The target was a bacterial DNA binding protein.

Target sequence: MYMLNAFSANMLAEFPVSVRFTEISATTMAELAQESVSAVGHADTAALFSTILGVKVPCNRVSVTLKSGENALLGQYSGPRLPEGATTLPEGASIKWVLVNVF

Starting minibinder sequence: QTKTYILHFYGPAEALEEAIELAENSKKVFVEPSEDEESDSEAISKLLNSLLSSNASKEELIRILKSGGTIILAEELN

In silico complex, binder last:
């Protein structure tokens, strides 16, 4: 199961398809992320996720394709562009932790 | 309380008639033009954060699908 920093329709293998998005706590995401493979393609974002979740989320730029029956973890950052080397949320920034189920 | 949303993704080749029919039946409709990956991700992020909807006319849906766009229908679950 991949850890994502963004979701795109380009990740979906076929259409039509349905995707369930469930917002979850950082604590629950940290538990699920223990068994995930990172697909977070920006080092600053990966470092931020690692700090917030307390789990290792390495930077790993890979293409992800999801099909019916597959799941993913998503950290959706909202805020100003992260400063280089950032490890904490900037003022006014937030992350939504989301479970993604494709069906 | 956990918020849950279902997004139904309709691609340009497979979904034209179904997407138009669903849009006409007053479902929440979000239309995404065929653009780069960053634009797509930002639109989905805004939907997840605010759960906004828009209704598109039949002509607009046909135009977007002919240009390679994706129609997204949103449904909130409790």
């Amino acid at each position: 199961m991949y850890m994502l920093n963004a979701f795109s329709a380009n990740m979906l293998a076929e259409f039509p398809v349905s995707v369930r998005f469930t917002e979850i706590s950082a604590t629950t995401m940290a538990e699920l992320a223990q068994e995930s493979v990172s697909a977070v393609g920006h080092a600053d974002t990966a470092a931020l996720f690692s700090t917030i979740l307390g789990v290792k989320v390495p930077c790993n730029r890979v293409s992800v394709t999801l099909k019916s029956g597959e799941n993913a973890l998503l950290g959706q950052y909202s805020g100003p562009r992260l400063p280089e080397g950032a490890t904490t949320l900037p003022e006014g920034a937030s992350i939504k932790w989301v479970l993604v189920n494709v069906f | 309380q956990t918020k849950t949303y279902i997004l139904h993704f309709y691609g340009p080749a497979e979904a034209l008639e179904e997407a138009i029919e669903l849009a006409e039946n007053s479902k929440k409709v979000f239309v995404e033009p065929s653009e780069d990956e960053e634009s797509d991700s930002e639109a989905i992020s805004k939907l997840l954060n605010s759960l906004l909807s828009s209704n598109a006319s039949k002509e607009e849906l046909i135009r977007i699908l002919k240009s390679g766009g994706t129609i997204i229908l949103a449904e909130e679950l409790n």

All structures and binding effects were predicted computationally, and none was measured.

The first design combined Y10Q in the binder's first strand with I44V and S45E in its second helix, and predicted binding was reduced. The mutations removed an aromatic ring, shortened a hydrophobic side chain and added a negative charge. Neither this design nor the starting one could be placed reliably on the target, so contacts could not explain the loss. The starting sequence remained the current lead.

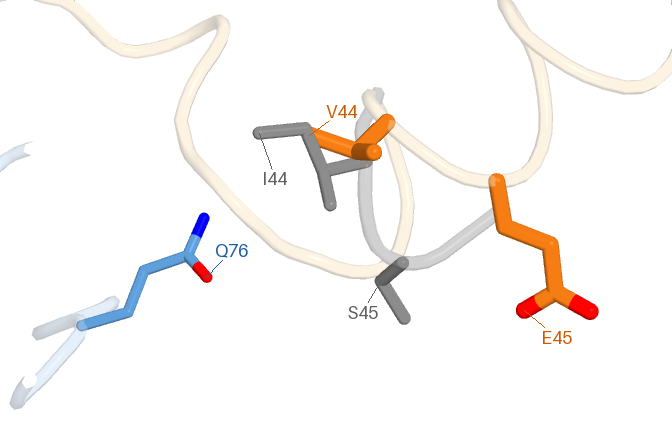
I44V and S45E near target Q76, with the old binder overlaid on the new pose; in all close-ups, old side chains are gray, new ones orange and target residues blue. Here and below, any dashes link polar atoms that lie close in one sampled model; the text follows the consensus of the predictions, so the two can differ.

With E18Q in the first helix and E37Q in a loop, predicted binding was essentially unchanged. Both mutations replaced a carboxylate with a neutral amide of similar size. The binding mode stayed uncertain, and neither was kept.

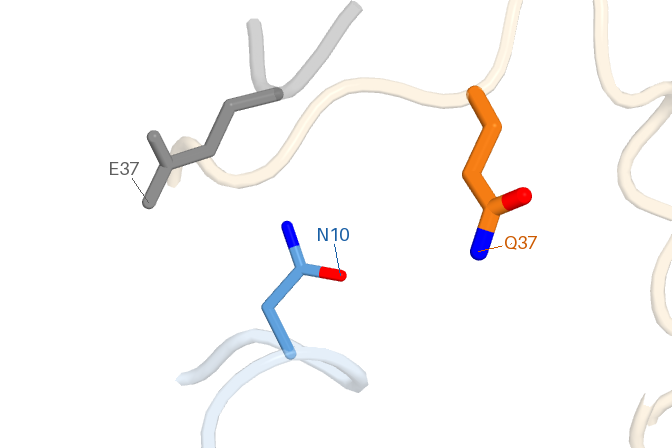
E37Q near target N10, with the old binder overlaid on the new pose.

The pairing of G11K in the first strand with I44T in the second helix was predicted to be tolerated, but brought no gain. A long cationic side chain and a small polar one left the binder's position unresolved, and the current lead stood.

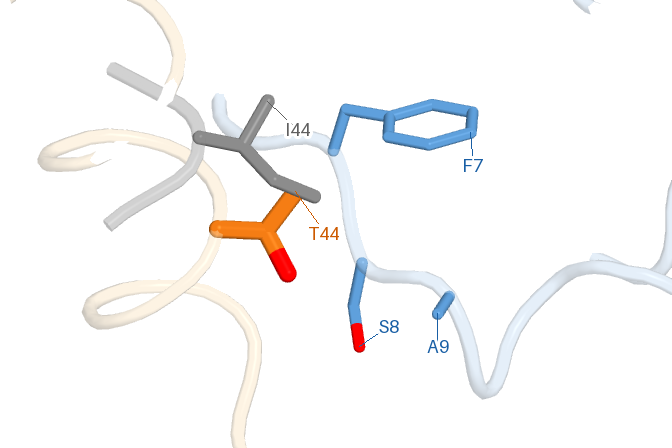
I44T beside target F7, S8 and A9.

T4I and F9Q in the first strand, together with the loop mutation E37A, were computed to be unfavorable. F9Q exchanged a large hydrophobic ring for a polar amide, but without a dependable model of the complex the loss could not be traced to any one mutation. All three were discarded.

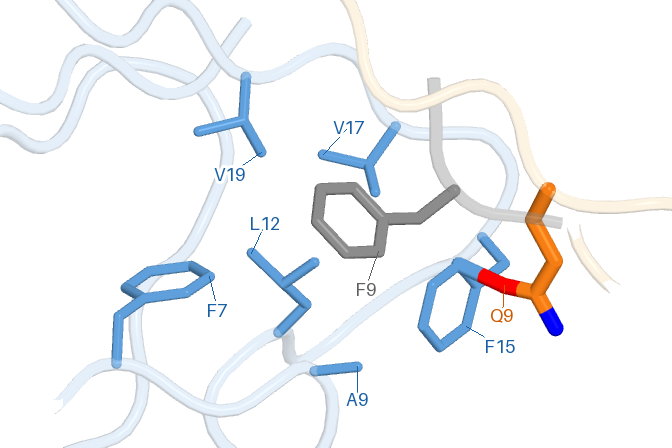
F9Q among target F7, A9, L12, F15, V17 and V19.

When G11A in the first strand was combined with P12G in the adjoining loop, the modelled interface improved. The binder now adopted a well-defined position, in which the new methyl group of A11 rested against target F15, while G12 made no persistent contact. Alanine offered a small nonpolar surface to the aromatic ring, and replacing proline with glycine may have freed the backbone to present it, although the two effects were not separated. This design became the current lead.

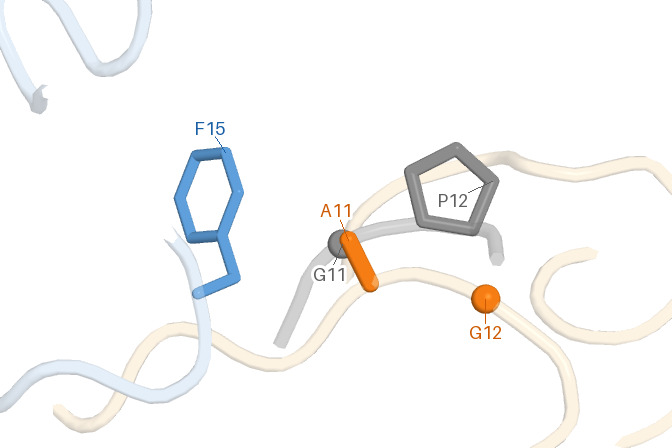
G11A and P12G beside target F15.

A design carrying the loop mutations E37L and L51E, along with D40S in the second helix, was expected to be a stronger binder. Binder E37 had lain against target S8, whereas the leucine reached target A9, N10 and F15. Binder D40 had touched and hydrogen-bonded to target S8 and had also bonded to the backbone of target A9; the serine kept only the latter bond. Position 51 stayed off the interface.

Nearby, binder S41 traded a hydrogen bond to the backbone of target F7 for contact with target S8, binder I44 met target F21, and binder S45 lost its packing against target Q76. Removing two acidic groups near a partly hydrophobic surface plausibly helped, though no single mutation could be credited. All three were carried forward.

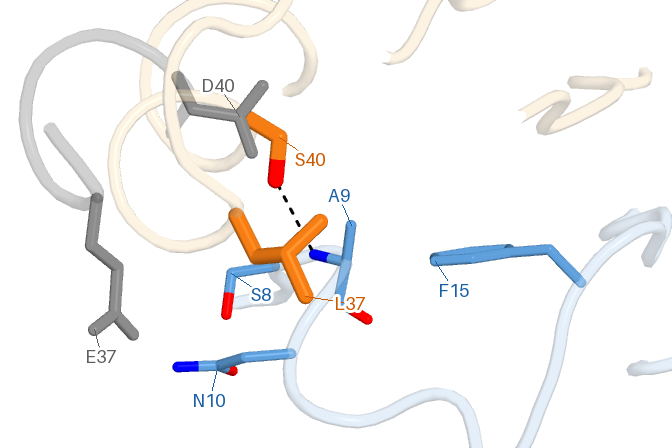
E37L and D40S with target S8, A9, N10 and F15, the old binder overlaid on the new pose.

K28F in the second strand and L47I in the second helix were together predicted to be advantageous. Neither position contacted the target consistently before or after, and the only addition was between binder I44 and target S8. The benefit may have arisen indirectly, through the binder's own packing, but the contacts did little to explain it. Both mutations entered the current lead.

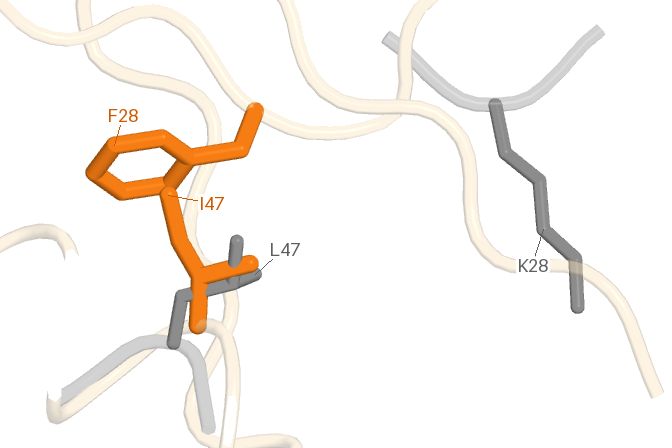
K28F and L47I, with the old binder overlaid on the new pose and no target residue close enough to be drawn.

With F9W in the first strand and T70I in the third, the modelled interface deteriorated sharply. Binder F9 had sat among target A9, L12, F15, V17 and V19, with a main-chain hydrogen bond to V17. Tryptophan retained all of these interactions, and position 70 lay away from the target. In the second helix, binder S41 regained its bond to the target F7 backbone, L48 reached target V98, and I44 left target S8. The bulkier indole may have fitted the hydrophobic pocket poorly and shifted the helix, although T70I could also have contributed. The pair was dropped.

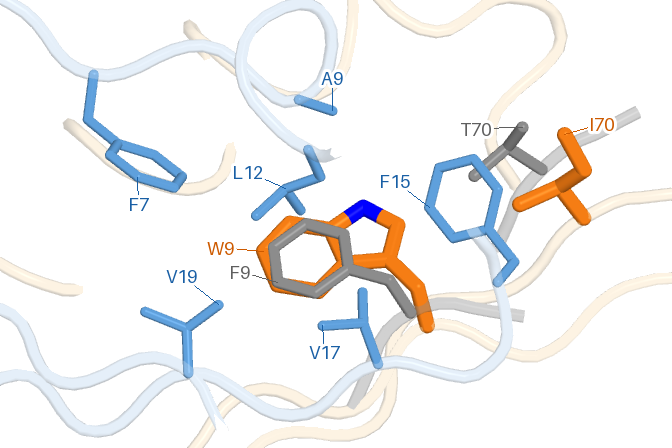
F9W among target F7, A9, L12, F15, V17 and V19.

Combining F9G with L48I in the second helix gave a design expected to be a much weaker binder. Glycine preserved the main-chain bond to target V17 but gave up all of the ring's packing. Binder I48 still touched target F21, as the leucine had, and added target Q76, while binder I44 gained target A9. The emptied pocket was the likeliest cause of the loss, suggesting that backbone pairing could not substitute for a buried side chain. The current lead was unchanged.

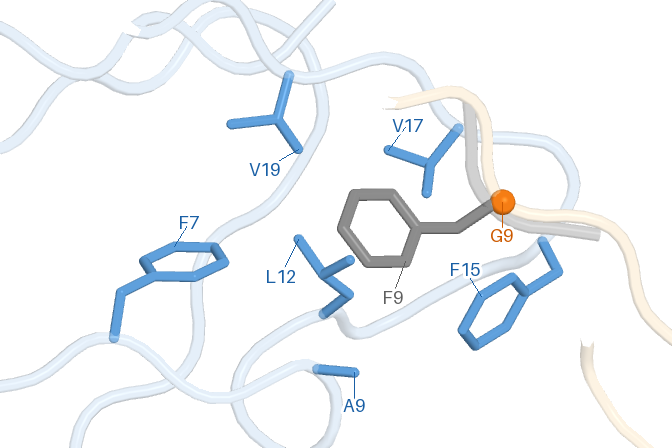
F9G among target F7, A9, L12, F15, V17 and V19.

The single mutation E32I, in the second strand, was computed to be favorable. The glutamate had made no lasting contact with the target, and the isoleucine only grazed target A9, while binder L37 loosened its contact with target N10. So small a new contact hardly explained the gain. Isoleucine's preference for strands, or the removal of a charge beside a nonpolar patch, may have mattered more. The design took over as the current lead.

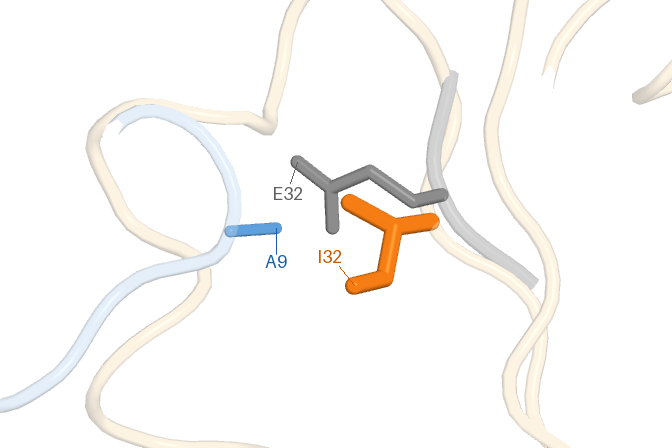
E32I near target A9.

Predicted binding was greatly reduced by L7I in the first strand together with S39K in a loop. Like the leucine before it, binder I7 formed a main-chain hydrogen bond with target V19 and leaned on target F21. Position 39 had no regular partner in either form, and binder I44 picked up contact with target F21. These contacts did not account for the loss, and neither mutation was retained.

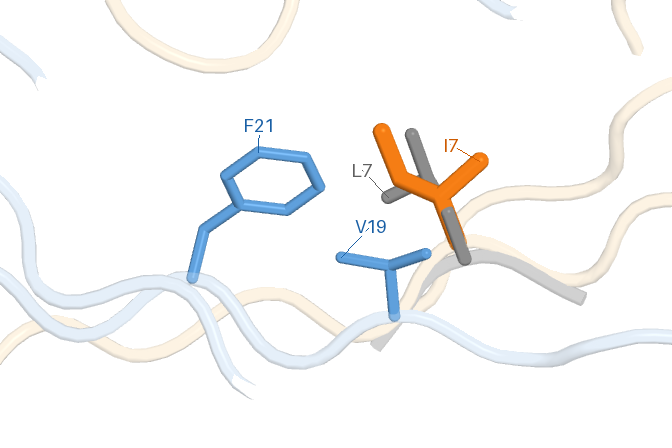
L7I beside target V19 and F21.

F9Y, made alone, was predicted to be highly damaging. The tyrosine touched the same target residues as the phenylalanine and kept the backbone bond to target V17. However, binder S41 and I44 both lost target S8, I44 gained target F21, and binder L48 moved from target F21 to V98. The added hydroxyl was probably costly to bury in a nonpolar pocket and may have displaced the second helix. Together with the tryptophan and glycine designs, this pointed to a site closely matched to phenylalanine, which was kept.

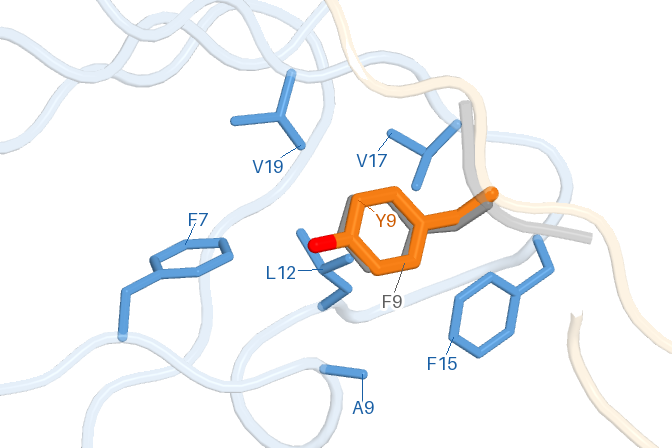
F9Y among target F7, A9, L12, F15, V17 and V19.

L7I on its own was computed to be strongly unfavorable. The backbone bond to target V19 and the contact with target F21 persisted, and binder I44 again gained F21. The mutation was therefore sufficient for a large predicted loss without S39K. Isoleucine branches closer to the backbone than leucine does, and this shape may have fitted less well against the target's ring or the binder's own core. Leucine stayed in the current lead.

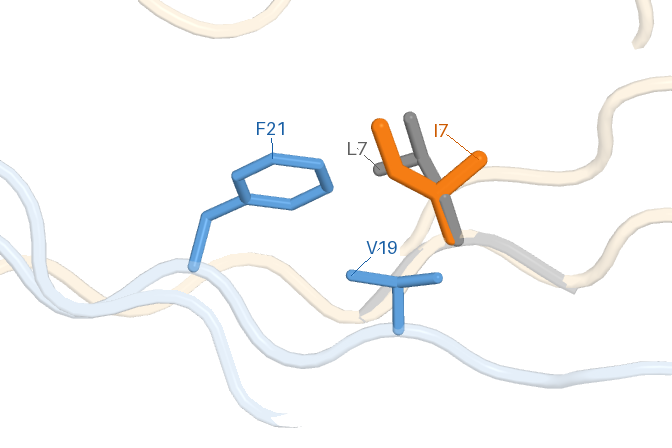
L7I with target V19 and F21.

When L7I was accompanied by L22A in the first helix, the design was expected to be a weaker binder than the current lead, though by less than with L7I alone. Position 7 kept its usual partners, and position 22 did not engage the target. Binder I44 gained target F21, and binder N49 formed a hydrogen bond to target S78. The smaller alanine may have relieved some strain within the binder, but the design was not adopted.

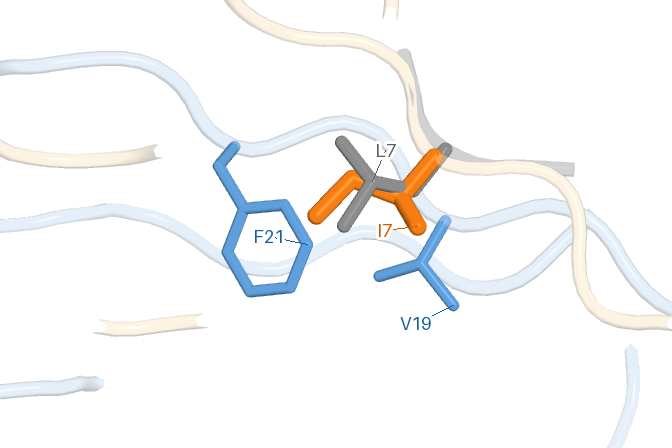
L7I next to target V19 and F21.

L37E restored the original loop residue, and the modelled interface deteriorated. The leucine had only brushed target S8, A9 and N10, whereas the glutamate lay against N10 and hydrogen-bonded to it; binder I44 also gained target F21. The new bond may not have repaid the cost of partly removing a carboxylate from water. The result suggested that E37L had contributed to the earlier gain, and the leucine was retained.

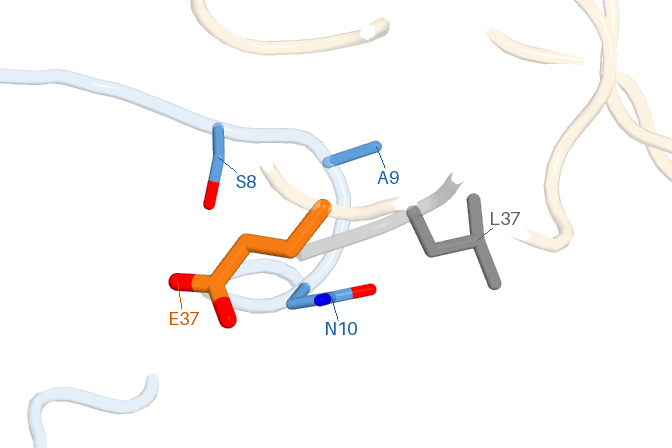
L37E beside target S8, A9 and N10.

For A13I, in the first helix, predicted binding was reduced. Neither residue had a stable contact with the target, so the interface offered no explanation. A larger, β-branched side chain may have suited the helix less well than alanine, which remained in place.

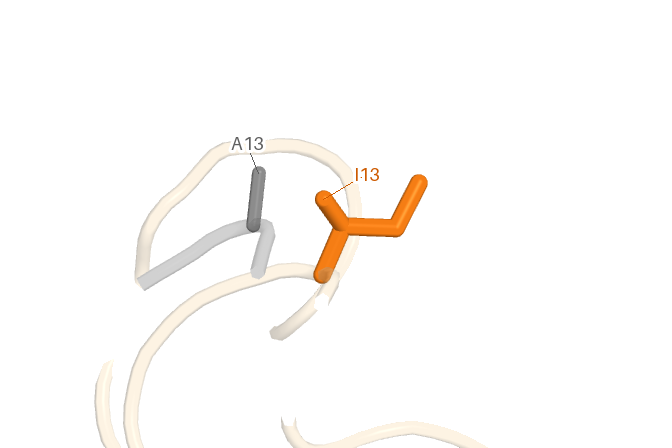
A13I, with no target residue close enough to be drawn.

L7I combined with V31P in the second strand was predicted to be severely damaging. Binder I7 kept its interactions with target V19 and F21, binder I44 gained F21, and position 31 remained clear of the target. Proline lacks the amide hydrogen used in strand pairing and could have disturbed the binder's sheet, but L7I alone had already produced a large loss. Both were rejected.

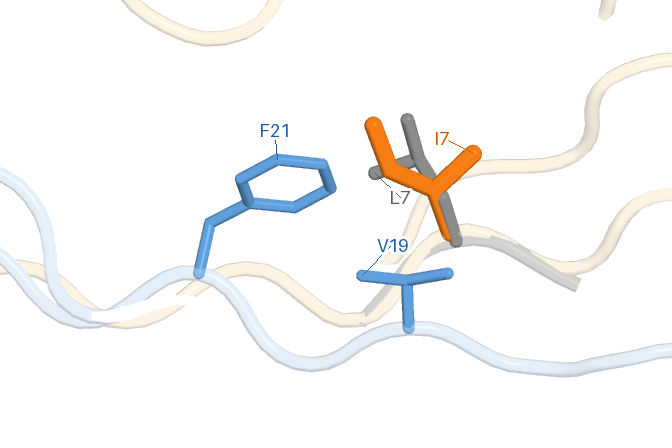
L7I alongside target V19 and F21.

A design with L7I and the third-helix mutation I62E was expected to be a far weaker binder. Position 7 retained its contacts, and position 62 made no sustained ones. Binder S40, I44 and L48 gained contact with target A9, F21 and Q76, respectively, showing that a more extensive interface need not be predicted to bind better. Any cost of the new charge could not be distinguished from that of L7I, and the current lead stood.

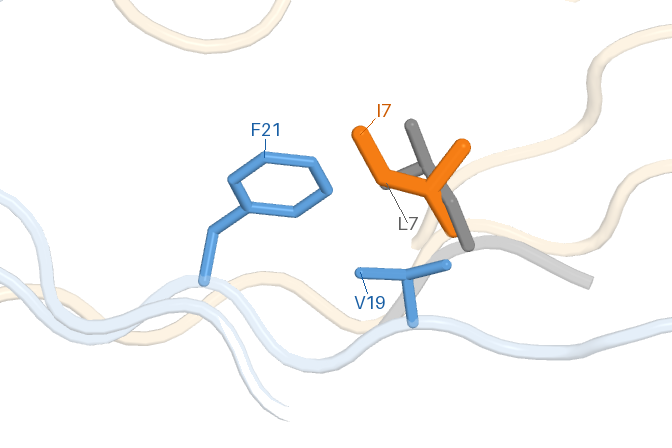
L7I against target V19 and F21.

I44T and S45Q, both in the second helix, were computed to be unfavorable. Binder I44 had rested on target F7 and S8, while the threonine touched F7 and F21. Binder S45 had only skimmed target Q76, but the longer glutamine lay against it and hydrogen-bonded to the backbone of target Y77. Meanwhile, binder F9 gained target F7 and lost its packing with target V17. A polar residue between aromatic rings and the altered seating of F9 may have outweighed the new bond, although the mutations were not separated. Neither was carried forward.

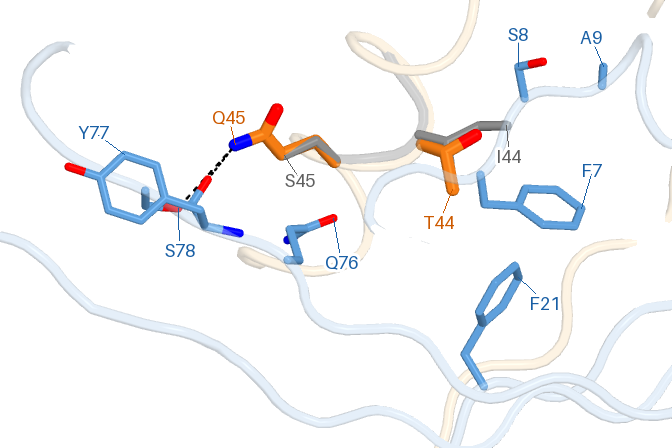
I44T and S45Q with target F7, S8, A9, F21, Q76, Y77 and S78.

The best design overall was thus the one obtained with E32I, which also carried G11A, P12G, K28F, E37L, D40S, L47I and L51E. It was expected to be a much stronger binder than the starting design, and its interface was modelled with confidence.

Final sequence: QTKTYILHFYAGAEALEEAIELAENSKFVFVIPSEDLESSSEAISKILNSELSSNASKEELIRILKSGGTIILAEELN

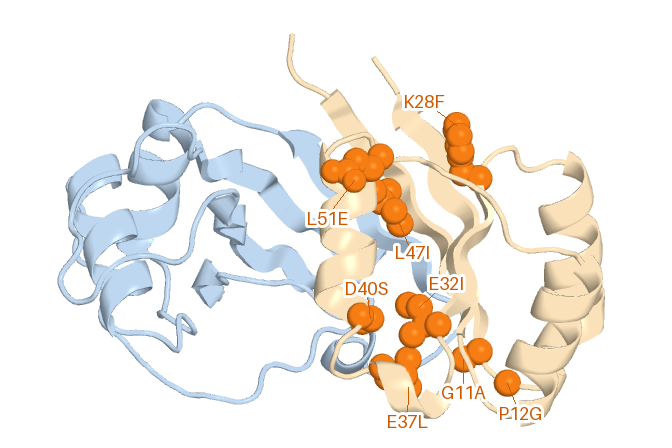
The final complex, with the target in pale blue, the binder in pale orange and the side chains that differ from the start as orange spheres.

The predictions favored a binder that paired its first strand with an exposed strand of the target, through main-chain hydrogen bonds from binder K3, Y5, L7 and F9 to target E23, F21, V19 and V17, respectively. Along this strand, binder T4 and I6 lay against target R20, I6 also met target F103, H8 hydrogen-bonded to target S18, and Y10 rested on target P16. The most sensitive positions tested were binder 9, where phenylalanine suited the pocket of target A9, L12, F15, V17 and V19, and binder 7, where leucine was preferred against target F21. A small alanine at binder position 11 covered target F15.

The second helix completed the interface, with the serines at binder positions 40 and 41 meeting the target A9 backbone and S8, and hydrophobic I44 and L48 covering target F7 and F21. At the rim near target A9, the predictions preferred nonpolar side chains to glutamate at binder positions 32 and 37. They argued against a larger, smaller or more polar residue at position 9, isoleucine at 7 or 13 and, less certainly, a polar residue at 44. Above all, they favored well-fitted hydrophobic side chains beside the paired strands over additional peripheral hydrogen bonds.